# Side chains at the surface of SpoIIID

An arginine followed by two glycines marked one end of the site on the sporulation transcriptional regulator SpoIIID. The starting design, a helical minibinder of 84 residues, met that arginine with a glutamate, a leucine and a tyrosine, and also covered a patch of target threonines and basic residues.

Target sequence: MHDYIKERTLRIGRHIVETKKTVRTIAKEFGVSKSTVHKDLTERLPEINPELANQVKEVLEYHKAIRHLRGGEATRKKYKVNPKSEDTAKPVG

Starting binder: PPPEEAEDAGLTVEALRRRARRVDPRDIRGMRRLFRAVKRFYDREPQAASEAEEIGLFLGEQLLAVGSEEAGALAKEIYHYIYD

The predicted pose of the binder on its target:
């Protein structure tokens, strides 16, 4: 593996664990594509630092869980369940 | 020039943050317009991508708190975009 790719992979891996930022944002900050970041984190990092790769995997699963929960079912549940309790500060009523 | 892109010409992350704090989350058209501005900023300013992401997440959370079907649909769009 080329040395600069190994160093980039380690920097990206440490950064995502420390910040929890999304792959999209990290790609922008590091000046590479999203697919490059994803490949660094899921294919290259496990060969370089398996412990860091495990920490990164947890962050990626957390992101996936947020997207699924907040983007789909949570939206439907909150609309159906919360019209009264989402009227914050209690209904005056 | 396209109206929305012309409006973005001098837009800074500080201006986006200020708009996000001011917008009424029940104003879905205003929230959608702001989300589009956040996306355009993201494409234009990689140096401030982390701040733009935080602003986008803030908009999503505000919309989820509204609880309406329309607010929920926009929140879904935001979370799909950010975590794609």
């Amino acid at each position: 593996m080329h040395d600069y790719i190994k160093e980039r992979t380690l920097r990206i891996g440490r950064h995502i664990v420390e910040t929890k930022k999304t792959v999209r944002t990290i790609a922008k900050e590091f000046g590479v594509s999203k697919s490059t970041v994803h490949k660094d984190l899921t294919e290259r990092l496990p060969e370089i630092n398996p412990e860091l790769a495990n920490q990164v995997k947890e962050v990626l699963e957390y992101h996936k869980a947020i997207r699924h929960l907040r983007g789909g079912e949570a939206t439907r549940k909150k609309y159906k369940v919360n019209p009264k309790s989402e009227d914050t500060a209690k209904p005056v009523g | 020039p396209p109206p929305e892109e012309a409006e973005d010409a001098g837009l800074t992350v500080e201006a986006l943050r200020r708009r996000a704090r001011r917008v009424d989350p029940r104003d879905i058209r205003g929230m959608r317009r702001l989300f589009r501005a956040v996306k355009r900023f993201y494409d234009r300013e990689p140096q401030a991508a982390s701040e733009a992401e935080e602003i986008g997440l803030f908009l999503g959370e505000q919309l989820l708190a509204v609880g309406s079907e329309e607010a929920g649909a926009l929140a879904k769009e935001i979370y799909h975009y950010i975590y794609d």

All structures and shifts in binding described here were computed, not measured. Each candidate was made from the incumbent, the best design up to that point. Target residues are labelled as such, and all others belong to the binder.

## Helices 4 and 5 of the binder

With E54->S, predicted affinity stayed put. Neither the glutamate nor the serine made a lasting contact with the target from this helix 4 position, and the starting design remained the incumbent.

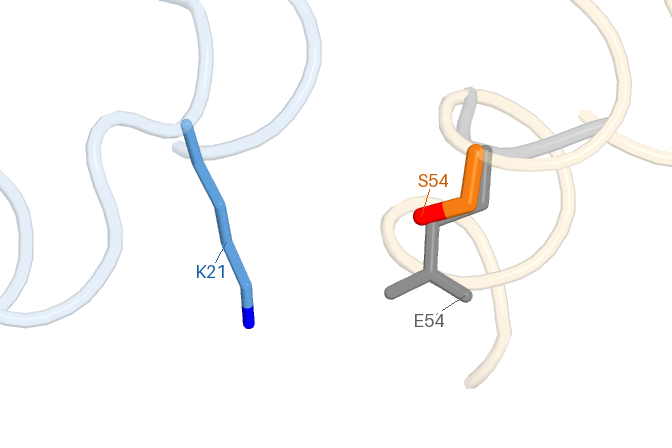
E54->S near target K21, with the old side chain in gray, the new one in orange and the target in blue. Only one of the repeated predictions is pictured each time, with dashes for its possible hydrogen bonds; the text goes by what most predictions agree on, which may be fewer bonds.

The computed consequence of A75->S was a gain in binding. The alanine in helix 5 had no stable contact, and the serine only grazed target R70, so the benefit may have been indirect. S50 gained a hydrogen bond to target E29 and Y79 to target R70, while D84 lost its salt bridge to target K34. This candidate became the incumbent.

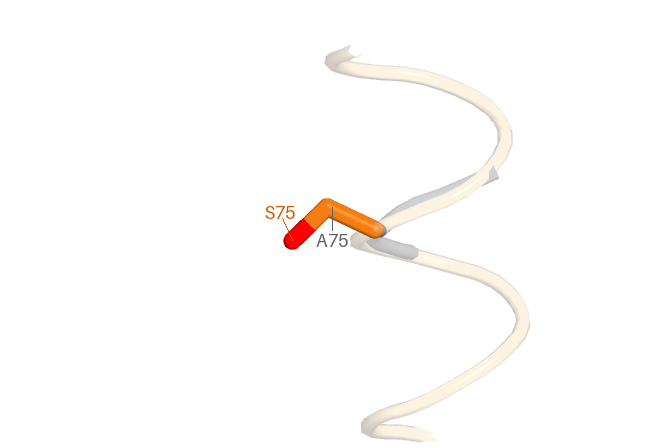
A75->S, with the old binder superimposed on the new pose and no target residue close enough to draw.

The E54->D/K76->H/Y83->D candidate was predicted to be a far weaker binder. Y83 had rested against target T22, H63, I66 and R67; aspartate formed a salt bridge with that arginine but lost the histidine and isoleucine. H76 gave up the contact with target G71, while D54 kept the salt bridge that E54 now made with target K21. Losing the broad ring was a plausible cause, though no change was isolated.

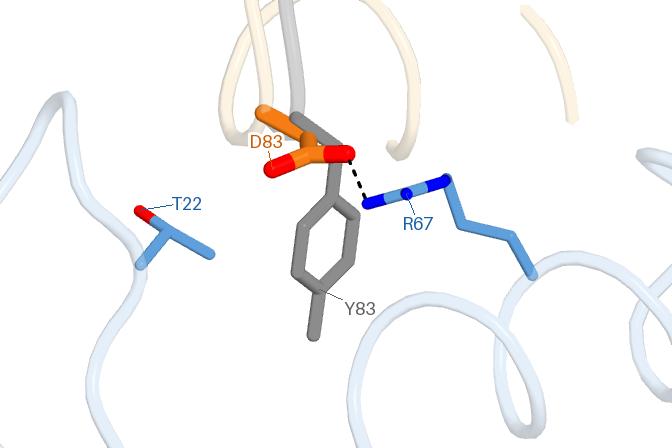
Y83->D beside target T22 and R67, with the old binder superimposed on the new pose.

## Around the target's threonines

When E53->N was introduced, modelled binding declined sharply. The glutamate had hydrogen-bonded to target T22, including its backbone, and to target T25. Asparagine held only the latter, and the binder shifted. The shorter, neutral side chain probably could not span both threonines.

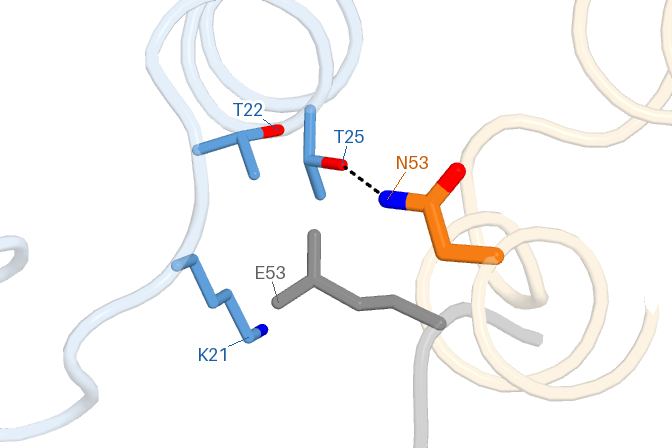
E53->N among target K21, T22 and T25.

With Y42->W/S50->F/E53->D, expected affinity fell steeply. W42 still lay against target R24 and K28 but lost target T25, and F50 could not keep the serine's hydrogen bond to target E29. D53 gained a salt bridge to target R24 but, like asparagine, let go of target T22. Any of these losses could have contributed.

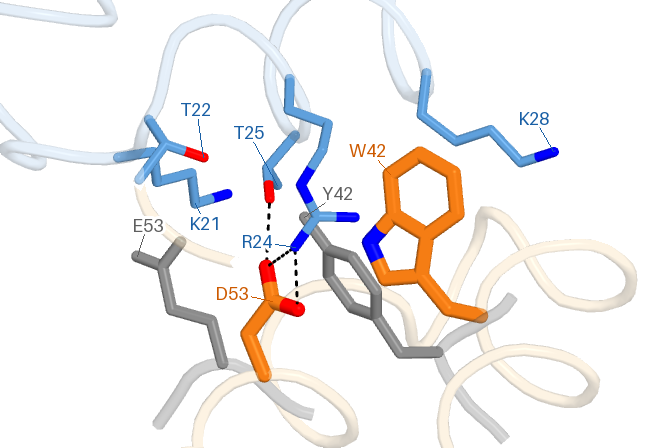
Y42->W and E53->D with target K21, T22, R24, T25 and K28.

Y42->F brought a predicted gain in complex formation and was carried forward. Removing the hydroxyl ended this helix 3 residue's hydrogen bonds to target T25, yet the ring still covered target R24, T25 and K28. D43 added a backbone hydrogen bond to target K28, and D84 regained its salt bridge to target K34. Burying a hydroxyl strips it of water, a cost its bonds perhaps had not repaid.

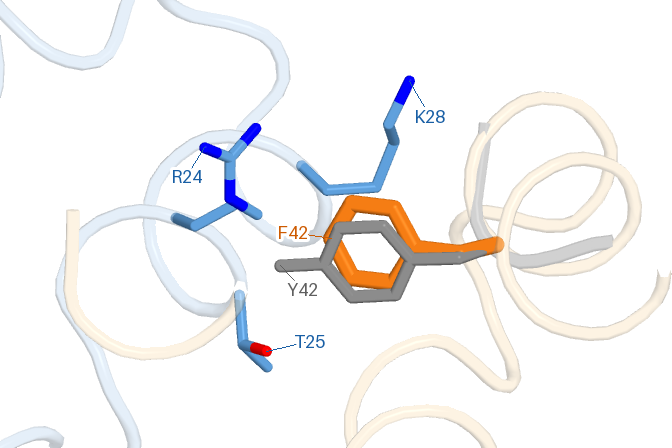
Y42->F against target R24, T25 and K28, with the old binder overlaid on the new pose.

## Facing target R70 and G71

The G30->A/K76->G/I82->V candidate was modelled as a weaker binder than the incumbent. Position 30 had no lasting contact either way, and valine, like isoleucine, only brushed target T22 and R24. Glycine kept little of the lysine's packing against target G71. On helix 4, bonds from S50 to target E29, E53 to the backbone of target T22, and E54 to target K21 disappeared.

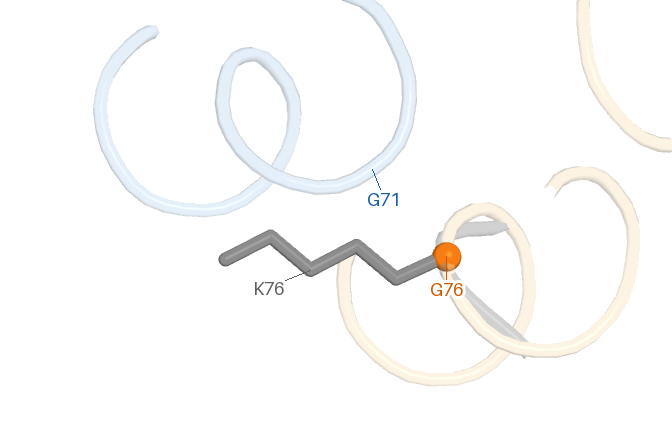
K76->G beside target G71, with the old binder overlaid on the new pose.

When K76->G was introduced alone, predicted binding also declined. Glycine merely skimmed target R70 and G71, and the same helix 4 bonds vanished, so this change was sufficient for a loss. Its flexible backbone may have loosened helix 5, and it offered no side chain for packing.

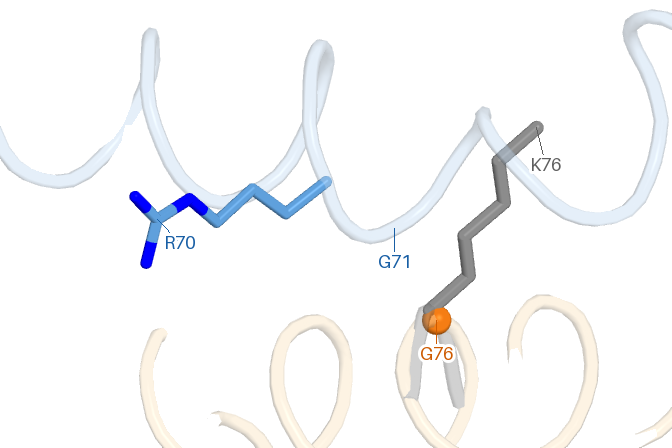
K76->G with target R70 and G71, the old binder fitted to the new pose.

With L64->Y/E69->W/Y83->H, computed affinity dropped greatly. L64 had leaned on target R70 and Y83 on target T22, H63, I66 and R67, whereas E69 had no regular partner. The candidate could not be placed reliably on the target, so no new contacts could explain the result.

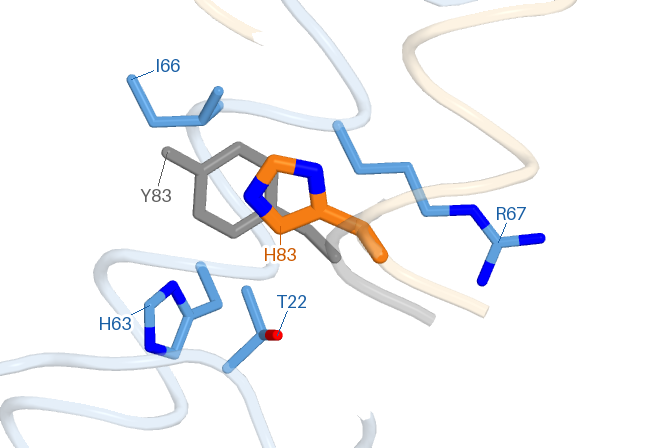
Y83->H with target T22, H63, I66 and R67.

The predicted consequence of L64->N was a loss of binding. Asparagine traded the leucine's packing against target R70 for a hydrogen bond to its backbone. The binder moved, and Y79 lost its hydrogen bond to the same arginine. Arginine has a hydrocarbon stem beneath its charge, which probably suited a nonpolar neighbor better.

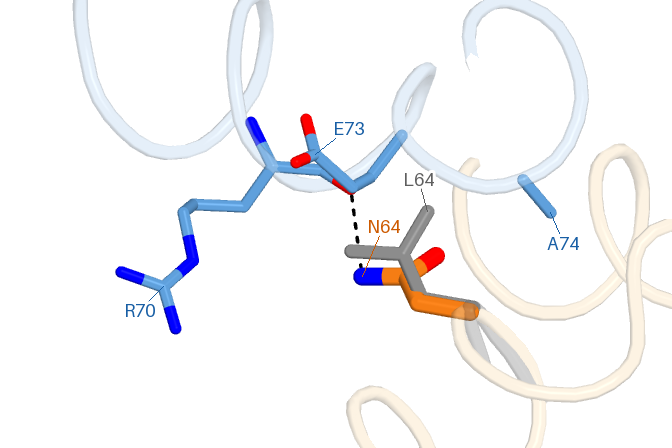
L64->N near target R70, E73 and A74, the old binder fitted to the new pose.

The E61->D/G67->F/K76->W candidate was expected to bind far more weakly. E61 had formed a salt bridge with target R70, K76 had touched target G71, and G67 sat in a loop without a stable target contact. No dependable arrangement of the complex emerged, leaving the effects of the shorter acid and the added bulk unresolved.

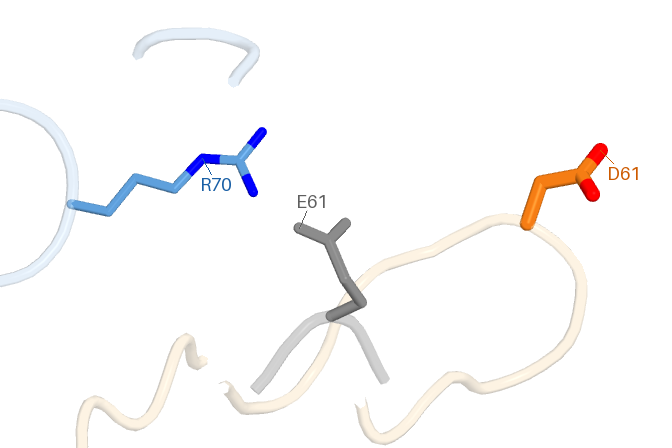
E61->D beside target R70, with the candidate superimposed on the earlier design's pose.

When G56->F/Q62->R/H80->N was introduced, modelled binding improved, and all three changes entered the incumbent. N80 kept the histidine's packing against target G71 and added a hydrogen bond to its backbone, which glycine leaves accessible. Elsewhere, I82 gained a backbone hydrogen bond to target T22 and D43 a salt bridge to target K28. Positions 56 and 62 had no persistent target contact before or after, but the gain could not be assigned to N80 alone.

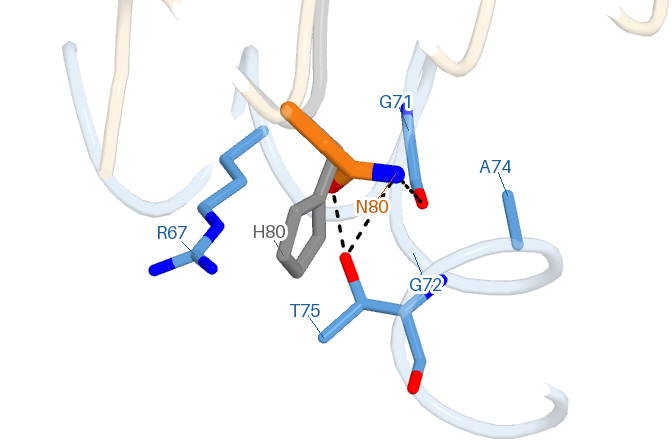
H80->N among target R67, G71, G72, A74 and T75.

## Helix 5 and the binder's C-terminus

With E54->W/N80->D/D84->R, predicted affinity decreased sharply. D84 had formed salt bridges with target R24, K34 and R67; arginine instead put a positive charge near the first two, where repulsion was likely. W54 lost the salt bridge to target K21, and D80 exchanged target G71 for a salt bridge with target R67, so the cost may have been shared.

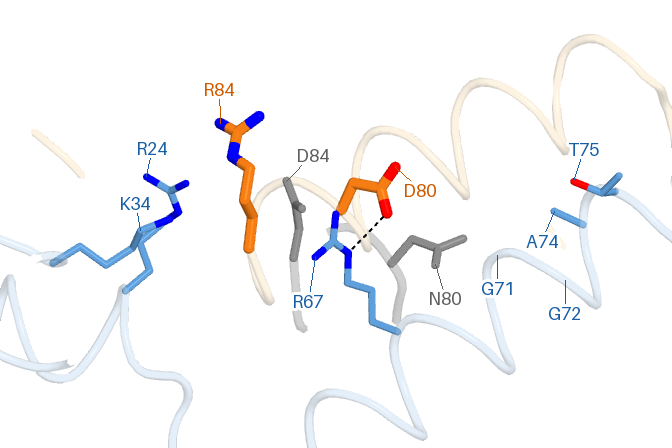
D84->R and N80->D with target R24, K34, R67, G71, G72, A74 and T75.

Y79->Q produced a large computed loss in complex formation. The tyrosine had lain across target I66 and R70, whereas glutamine only grazed target L69 and G72. E61 lost its salt bridge to target R70, and K76 and N80 their packing against target G71. The ring apparently helped to seat this whole region.

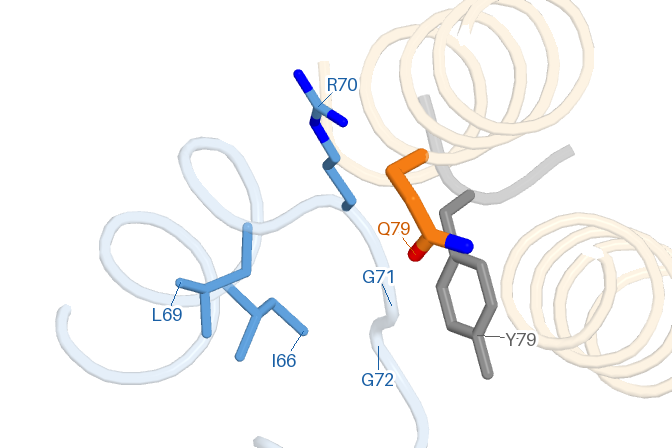
Y79->Q with target I66, L69, R70, G71 and G72.

The Y79->D candidate was predicted to bind more weakly than the incumbent. Aspartate lost target I66 but stayed against target R70 and formed a salt bridge with it, which may explain why it cost less than glutamine. K76 and N80 again lost their packing against target G71.

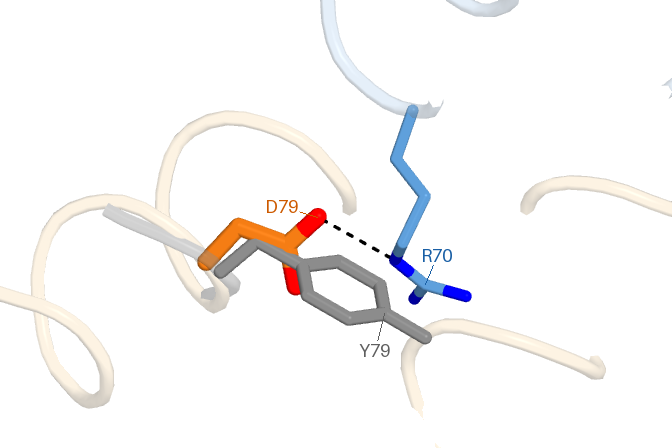
Y79->D beside target R70, with the old binder overlaid on the new pose.

When K76->A was introduced, modelled binding held steady, and the incumbent kept its lysine. Alanine still rested against target G71. Set beside the glycine result, this suggested that a methyl group on a helix-favoring residue was enough and that the charge was dispensable.

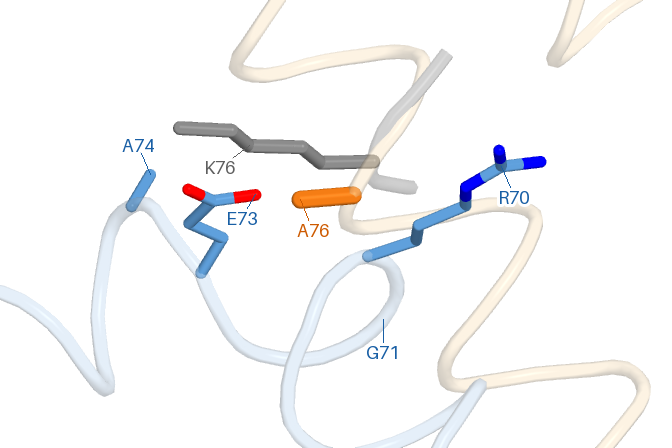
K76->A near target R70, G71, E73 and A74.

With D43->N/E54->K/D84->N, expected affinity decreased. N43 replaced a salt bridge to target K28 with a hydrogen bond and packing, and K54 lost target K21. N84 made backbone hydrogen bonds to target R24 and K34 but no salt bridges. Together, the changes probably weakened attraction to this positively charged surface.

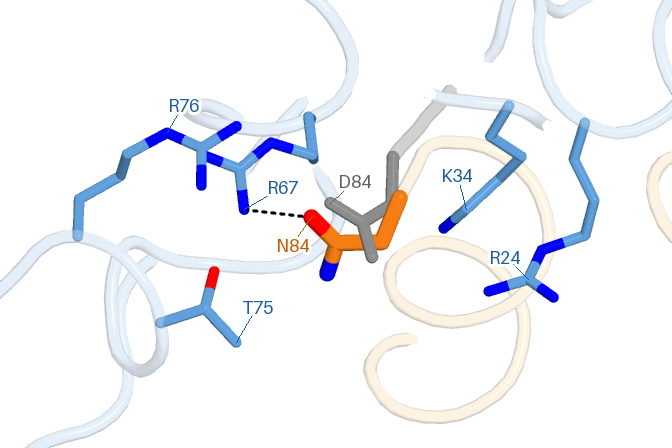
D84->N with target R24, K34, R67, T75 and R76.

D84->E made no real difference to predicted binding and was not retained. Glutamate kept the backbone hydrogen bond to target K34 and the salt bridge to target R67, against which it also packed. The bridges to target R24 and K34 were lost, so negative charge here may have mattered more than its exact partners.

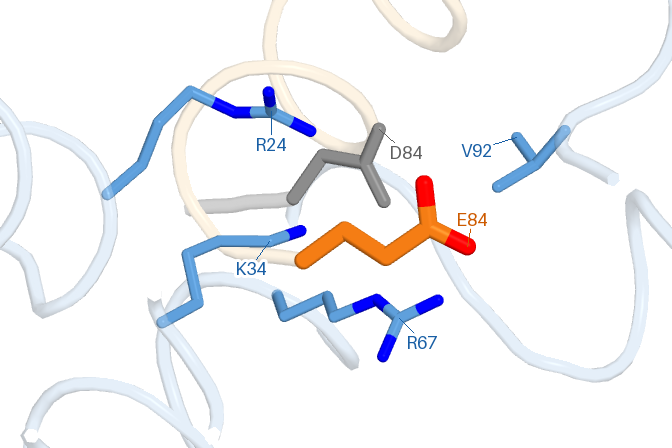
D84->E with target R24, K34, R67 and V92.

The I82->E candidate was computed to be a much weaker binder. The isoleucine's backbone hydrogen bond to target T22 gave way to a side-chain bond and packing. E53 lost its packing against target T25, E54 its salt bridge to target K21, and A49 moved from target K28 to target T25. Another acid at the threonine already engaged by E53 may have disturbed the patch.

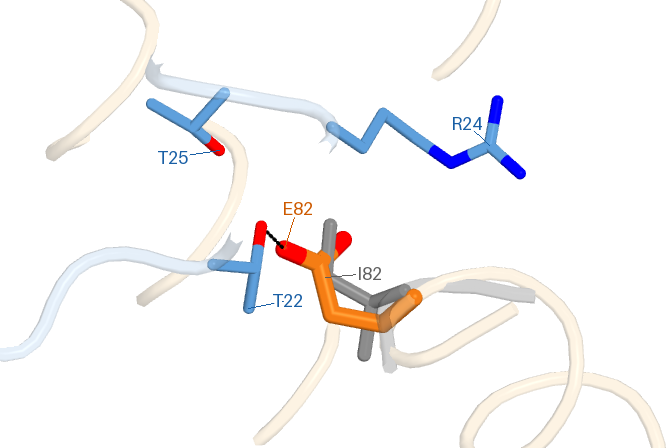
I82->E near target T22, R24 and T25, with the old binder superimposed on the new pose.

## The interface as a whole

The best design carried Y42->F/G56->F/Q62->R/A75->S/H80->N and was predicted to bind far better than the starting design, with a confidently modelled interface.

Final binder: PPPEEAEDAGLTVEALRRRARRVDPRDIRGMRRLFRAVKRFFDREPQAASEAEEIFLFLGERLLAVGSEEAGALSKEIYNYIYD

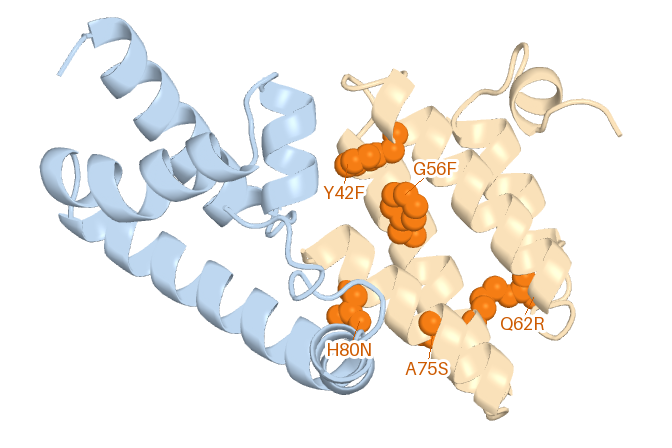
The final complex, with the target in pale blue, the binder in pale orange and side chains that differ from the start as orange spheres.

The predictions favored a binder that laid nonpolar side chains along the target's basic residues and placed acids near their charges. F42 covered target R24, T25 and K28, L64 and Y79 flanked target R70, and Y83 reached target H63 and I66. Position 53 called for a glutamate spanning target T22 and T25. D43, E54, E61 and either acid at 84 supplied salt bridges, although E54 was dispensable in the starting design. Serine was preferred to alanine at 75, and N80, favored together with F56 and R62, bonded to the backbone of target G71.

The predictions argued against asparagine at 53 or 64, glutamine or aspartate in place of the ring at 79, glutamate at 82, and glycine at 76, where lysine and alanine both served. Replacing Y83 and removing or reversing the interface's negative charges also looked unfavorable, though that evidence came mostly from combined changes.